Researcher: The target is phosphoribosylaminoimidazolesuccinocarboxamide synthase from Gammaproteobacteria.

Target sequence: TEVLVKKLKTIPVECVVRNYAAGSLCRRLGVEEGKELTPPTFELFFKDDALGDPMVNESQAIALGWATAEQLAKMKELTYQVNDVLKALFEAGNMLLVDF

Starting minibinder: QVTKKDLRKIMKEEIKKNGLDPDDEDLNYFLEQVIDSIIEIEKSRGKLLSAGEKPYYVLNFFLRSEPDGKITIRFVLKNN

Folding the sequences together gives this model.
Amino acid sequence: TEVLVKKLKTIPVECVVRNYAAGSLCRRLGVEEGKELTPPTFELFFKDDALGDPMVNESQAIALGWATAEQLAKMKELTYQVNDVLKALFEAGNMLLVDF
Amino acid sequence: QVTKKDLRKIMKEEIKKNGLDPDDEDLNYFLEQVIDSIIEIEKSRGKLLSAGEKPYYVLNFFLRSEPDGKITIRFVLKNN
Repeated sequence: TEVLVKKLKTIPVECVVRNYAAGSLCRRLGVEEGKELTPPTFELFFKDDALGDPMVNESQAIALGWATAEQLAKMKELTYQVNDVLKALFEAGNMLLVDF
Repeated sequence: QVTKKDLRKIMKEEIKKNGLDPDDEDLNYFLEQVIDSIIEIEKSRGKLLSAGEKPYYVLNFFLRSEPDGKITIRFVLKNN
């Protein structure tokens, strides 16, 4: 009898880079909306509707088995790389990219 | 007025500059959707300018890396 084993899982962590202070960051940290963030911040959220997608840090995501350190490092690098492309596109369109 | 041709040129230059894979089909699909959104916002900006306001648009998106290497991307236009 053959047993089907699902070896791949969705990584339930969302990556957010912020170039400017906006939204929940301002409420959490008391920072004025519109403040430029240099360098851009990198945030993680656990995607769970019941919990309201709480903010988590990298060590929590690793310890709870949601992602490996290597996976998070690649996600972080990719997120910043994409942010740079998006910033260039929005600047050409005369817009600011606040977070992505 | 920025065109899609202009934005595609910038997209290709920035993909290369940032070491991203220019042949990644999911990345290219996502960035083309971003370009389409920027052009659509540009049209709307004309309406707002005639009303005497200077619009400020925020694009937000979520990036999730799947264990199989596939990226799931969603984005949201924010109008403050």

Modeller: Every complex of target and binder here is modelled, so structures and binding outcomes alike are predictions, not measurements.

Researcher: What does Y57I+R64W do to the binder?

Modeller: It is predicted to be harmless but no improvement, so the parent stays. On the binder's first strand, Y57 only grazes target M95 and L96, whereas I57 rests against target F90. Loop residue 64 trades target K47 for L8. The binder shifts and its V34 loses target F90, so gains and losses may cancel.

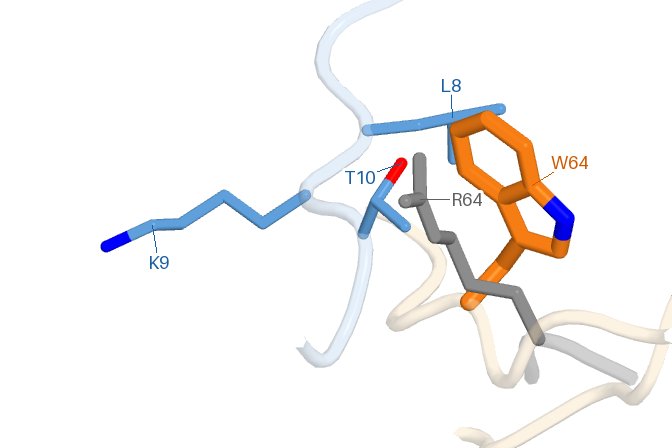
R64W near target L8, K9 and T10, with the old binder overlaid on the new pose (old side chain gray, new orange, target blue). Here and below, any dashes link polar atoms that lie close in one sampled model; the description keeps to bonds found in a majority of the models.

Researcher: How about I35F+K78R?

Modeller: That pair is predicted to be harmful. Binder I35, in the second helix, lies against target L89, while loop residue K78 has no steady partner. Phenylalanine may be too bulky there, but the mutant cannot be placed reliably.

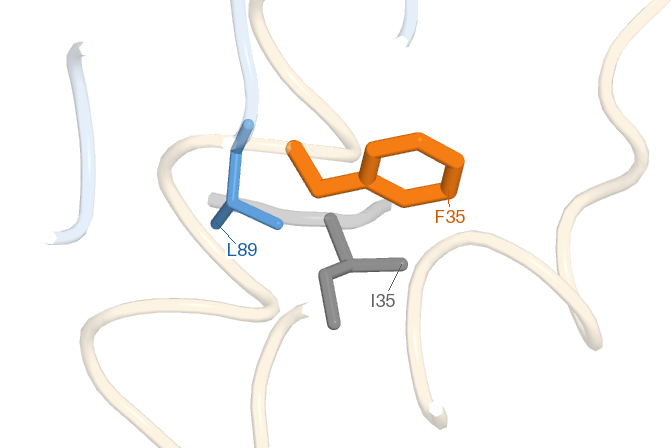
I35F beside target L89.

Researcher: And L20A+E66Q, both in loops?

Modeller: Also harmful, by prediction. Binder L20 leans on target Q81, and binder E66 makes no lasting contact. Alanine offers less packing surface, though without a dependable pose the cause stays open.

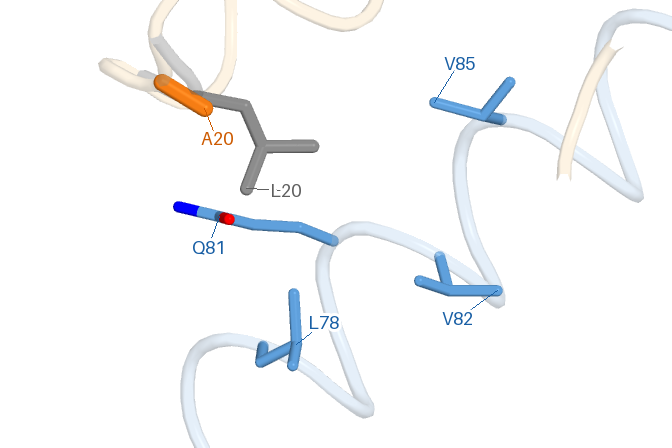
L20A with target L78, Q81, V82 and V85.

Researcher: What happens with N18L+R45Y, one in each helix?

Modeller: The predicted effect is harmful. Binder N18 touches target Q81 and hydrogen-bonds to it through the backbone; L18 instead meets target D84 and V85. Binder Y45 just brushes target L97. The binder shifts, losing first-helix contacts with target V85 and A88, which may outweigh its gains.

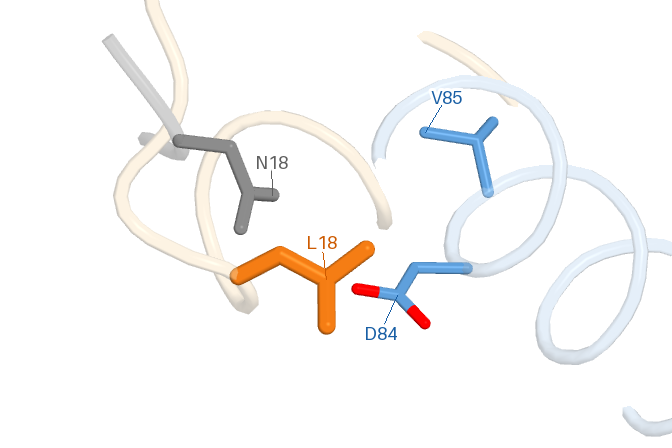
N18L near target D84 and V85, with the old binder overlaid on the new pose.

Researcher: How does L20S+F61Y fare?

Modeller: It is predicted to be harmful. Binder F61, on the first strand, sits among target V82, L86 and F100. The more polar tyrosine keeps L86 and hydrogen-bonds to target N83 in a shifted pose. Binder S20 hardly reaches target Q81, and binder N18 loses it. The new hydrogen bonds apparently do not repay the lost contacts.

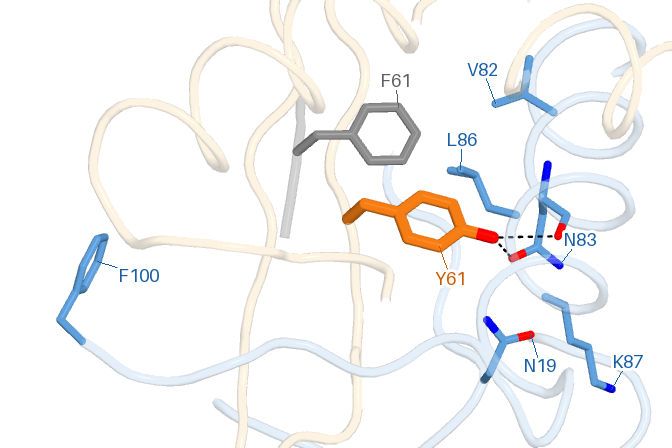
F61Y among target V82, N83, L86 and F100.

Researcher: What about L27W+L63M?

Modeller: Severely harmful, the prediction says. Binder L27, in the second helix, and loop residue L63 both lightly touch the target around V82. Tryptophan's bulk or methionine's flexibility might disturb the fit, but no reliable pose emerges to explain it.

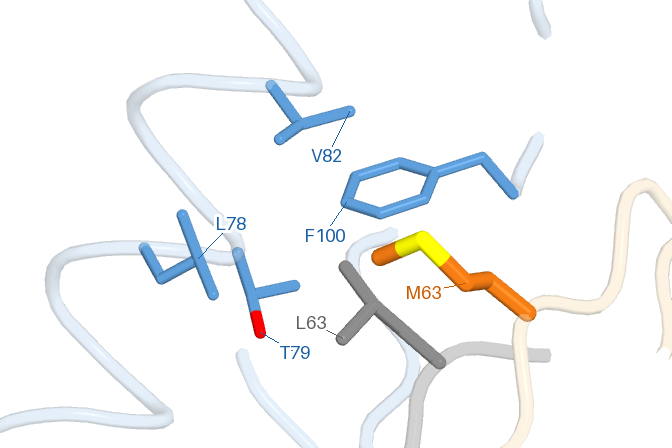
L63M overlaid on the parent's pose, near target L78, T79, V82 and F100.

Researcher: And L20T+P67Y?

Modeller: This is predicted to be harmless, roughly level with the parent, which stays. Binder residue 20 loosens its hold on target Q81, and loop residue 67 goes from contacting target L8 and T10 to skimming T10. The shifted pose adds contacts, including binder Y56 with target A22 and E33, that may compensate. Leucine at 20 is evidently replaceable.

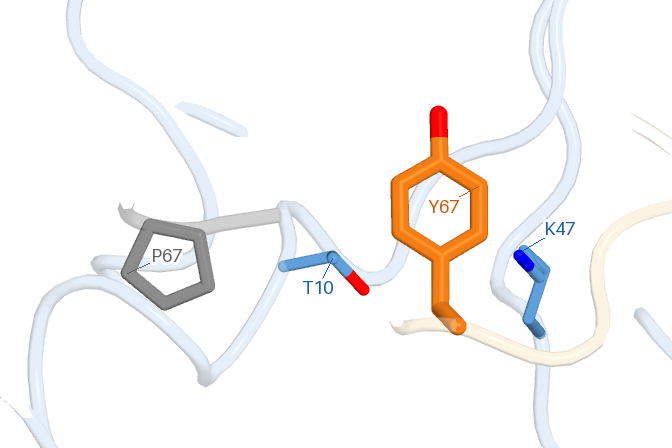
P67Y near target T10 and K47, with the old binder overlaid on the new pose.

Researcher: What comes of R45I+L59D?

Modeller: It is predicted to be very harmful. Binder R45 has no steady contact here, but L59, on the first strand, presses against target F90. Burying a charge beside that ring would probably be costly, although the mutant's placement is uncertain.

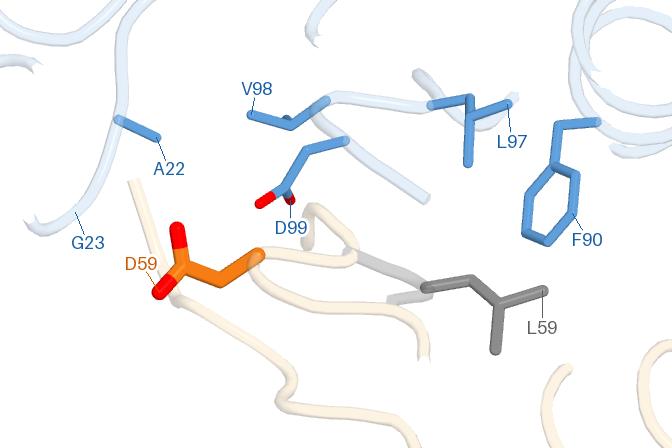
L59D overlaid on the parent's pose, near target F90, L97, V98 and D99.

Researcher: How about E66G+V76K?

Modeller: That pair is predicted to be helpful, and the mutant becomes the parent. Neither original residue holds the target. Binder G66 grazes target L8, and K76, on the second strand, has no steady partner. Elsewhere, binder V2, S65 and I71 gain target A92, I11 and M75, respectively. Glycine may let the loop settle differently, but neither mutation is tested alone.

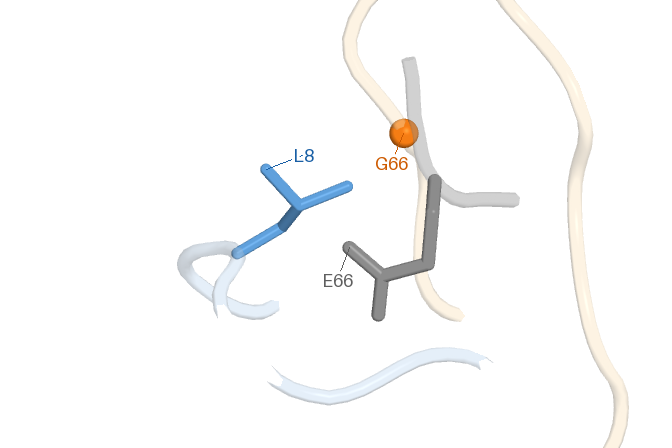
E66G near target L8, with the old binder overlaid on the new pose.

Researcher: What does G46E+Y56F do?

Modeller: The prediction is helpful, so both are carried forward. Binder residue 46, in the second helix, stays off the target, while loop residue 56 sheds its hydroxyl and leaves target V98 to brush E33. The pose shifts, bringing binder I73 onto target L86 and binder E42 onto target M95 while other contacts lapse. The benefit may therefore be indirect.

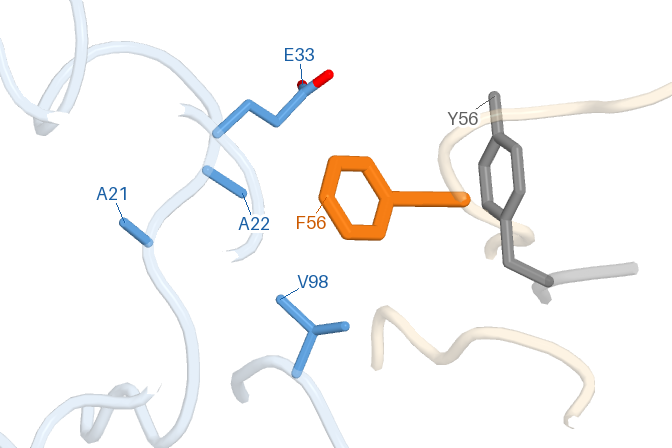
Y56F near target A21, A22, E33 and V98, with the old binder overlaid on the new pose.

Researcher: And V34L+R74Q?

Modeller: It is predicted to be strongly harmful. Binder V34, in the second helix, fits against target L86 and F90. Binder R74, on the second strand, pairs its backbone with target V98 and D99 and forms a salt bridge to D99, despite target R18's like charge nearby. Leucine may crowd its site, and glutamine cannot form the bridge, but there is no trustworthy pose to check either idea.

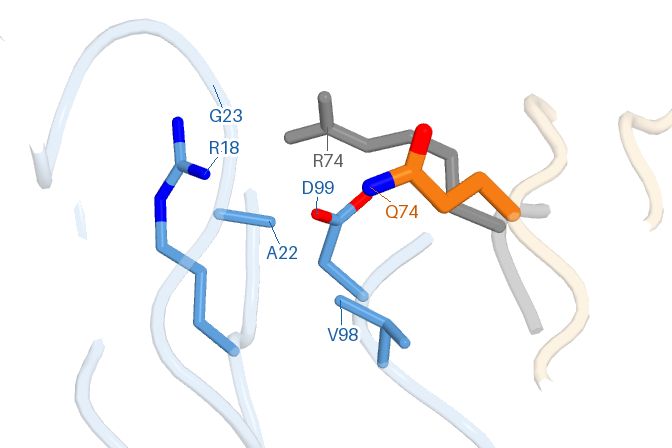
R74Q with target R18, V98 and D99.

Researcher: What about D68K+R74H?

Modeller: This mutant is predicted to be harmful. Binder H74 keeps the backbone pairing but replaces the salt bridge to target D99 with a hydrogen bond. Loop residue 68 loses only a faint touch on target K9. That suggests arginine's charge matters.

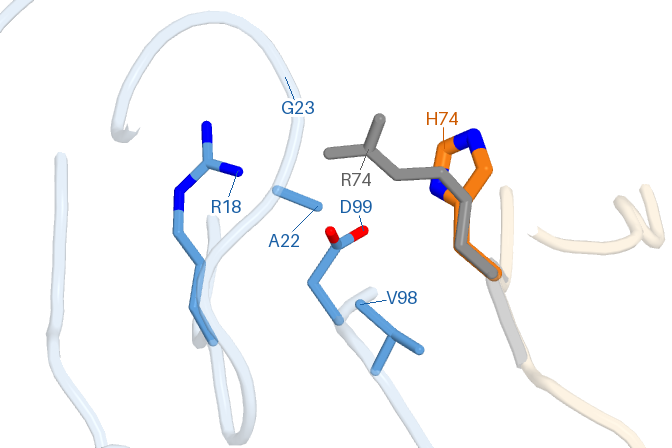
R74H with target R18, V98 and D99.

Researcher: How does E14H+I71V turn out?

Modeller: Harmful, according to the prediction. In the binder's first helix, H14 lies on target V85 and A88 just as glutamate does. On the second strand, V71 still skims target F100 but no longer L4. These small contact changes do not clearly explain the decline.

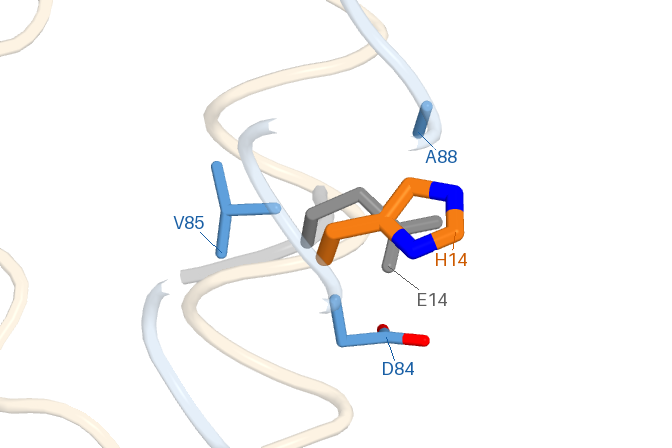
E14H beside target D84, V85 and A88.

Researcher: And I41V+T72P?

Modeller: The pair is predicted to be harmless, without enough change to replace the parent. Binder V41, in the second helix, keeps isoleucine's contact with target M95. On the second strand, P72 grazes target D99 and F100 as threonine does.

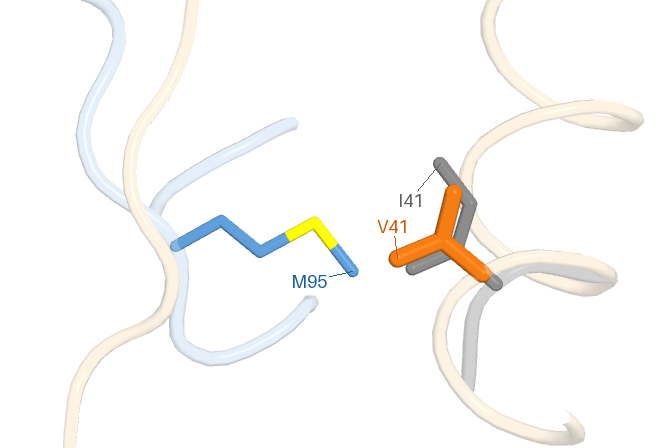
I41V beside target M95.

Researcher: What about K12R+I41V?

Modeller: This combination is predicted to be helpful and becomes the parent. Binder residue 12, in the first helix, stays positive and without a steady target contact, and V41 still meets target M95. Since I41V brings no gain alongside T72P, K12R may contribute, or proline may mask a benefit of valine. The contacts do not decide it.

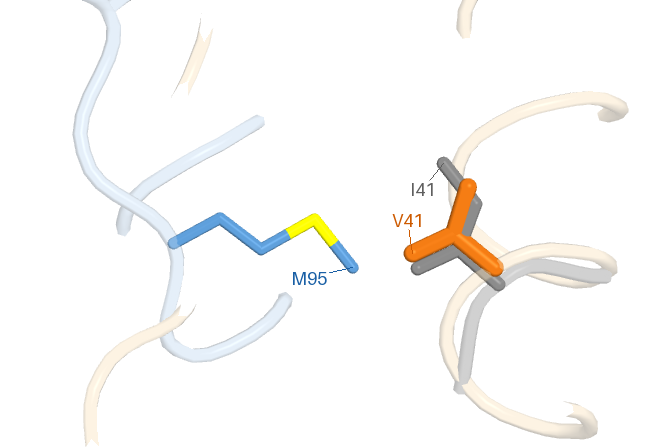
I41V next to target M95.

Researcher: What happens with R74Y+N80H?

Modeller: It is predicted to be highly harmful. Binder Y74 loses the backbone pairing and salt bridge and lands on target V5, while terminal H80 lacks asparagine's hydrogen bond to target N94. Binder I73 also leaves target L86 and F90, suggesting that the second strand slips out of place.

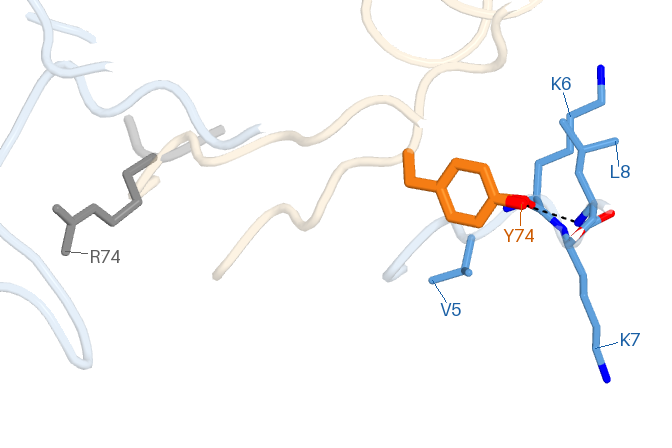
R74Y near target V5, K6, K7 and L8, with the old binder overlaid on the new pose.

Researcher: How about L31F+F75E?

Modeller: The predicted result is very harmful. In the binder's second helix, F31 adds target V82 and L86 to leucine's contact with V85. On the second strand, however, E75 loses phenylalanine's hold on target F90 and M95, and the binder shifts. A charge probably suits that hydrophobic patch poorly, though the larger F31 could also displace the binder.

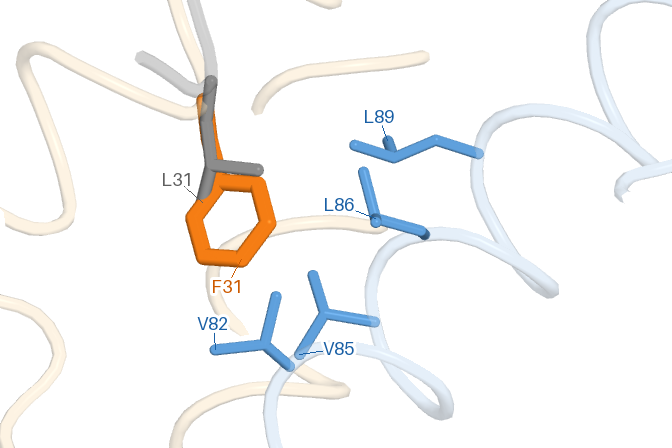
L31F among target V82, V85, L86 and L89.

Researcher: And I73K+R74G?

Modeller: That is predicted to be severely harmful. Binder I73 nestles among target L86, F90 and F100, and binder R74 holds target V98 and D99. Neither replacement keeps a steady contact, and binder F75 also comes away. Lysine likely resists burial, while glycine removes the salt bridge and may loosen the strand.

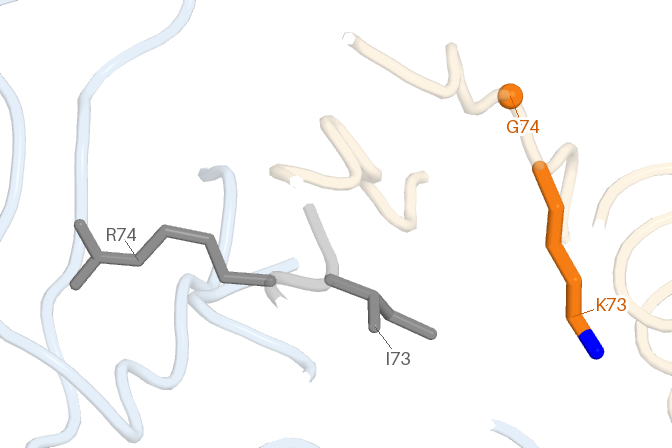
I73K+R74G, with the old binder overlaid on the new pose.

Researcher: Which design comes out best overall?

Modeller: The one carrying K12R+I41V+G46E+Y56F+E66G+V76K. It is predicted to be far better than the start, with a confidently modelled interface.

Final sequence: QVTKKDLRKIMREEIKKNGLDPDDEDLNYFLEQVIDSIIEVEKSREKLLSAGEKPFYVLNFFLRSGPDGKITIRFKLKNN

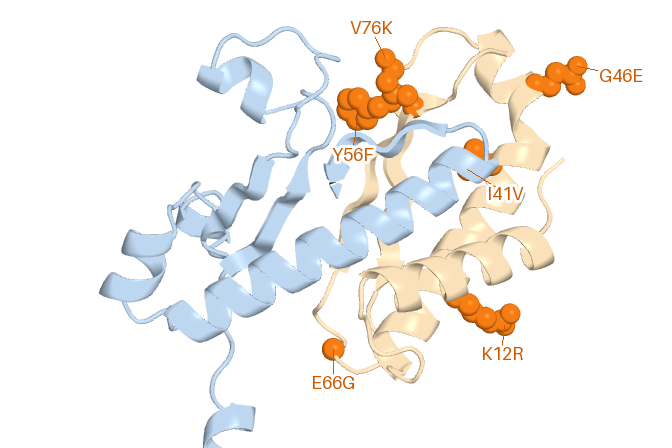
The whole final complex, with the target pale blue, the binder pale orange and side chains that differ from the start as orange spheres.

Researcher: So what does this target want from a binder?

Modeller: The predictions favor hydrophobic cover for target V85, L86, L89, F90, M95 and F100. The binder's helices supply it through L7, I10, F30, L31, V34, I35, I38 and V41, and its strands through L59, I73 and F75.

They also favor backbone pairing along the target's strand: binder R74 with target V98 and D99, binder K76 with target L96, and binder K78 with target N94. Arginine appears best at 74, where it bridges to target D99; every mutant replacing it fares worse, though each carries a second mutation. Polar contacts complete the rim, with binder K78 bridging to target E91, binder N18 bonding to target Q81, and binder R45 and N80 bonding to target N94.

The predictions argue against charges at binder positions 59, 73 and 75 and, more tentatively, against extra bulk at 27, 31, 34 and 35. The gains they favor come from mutations at or beyond the interface's edge that leave the central hydrophobic side chains and R74 intact.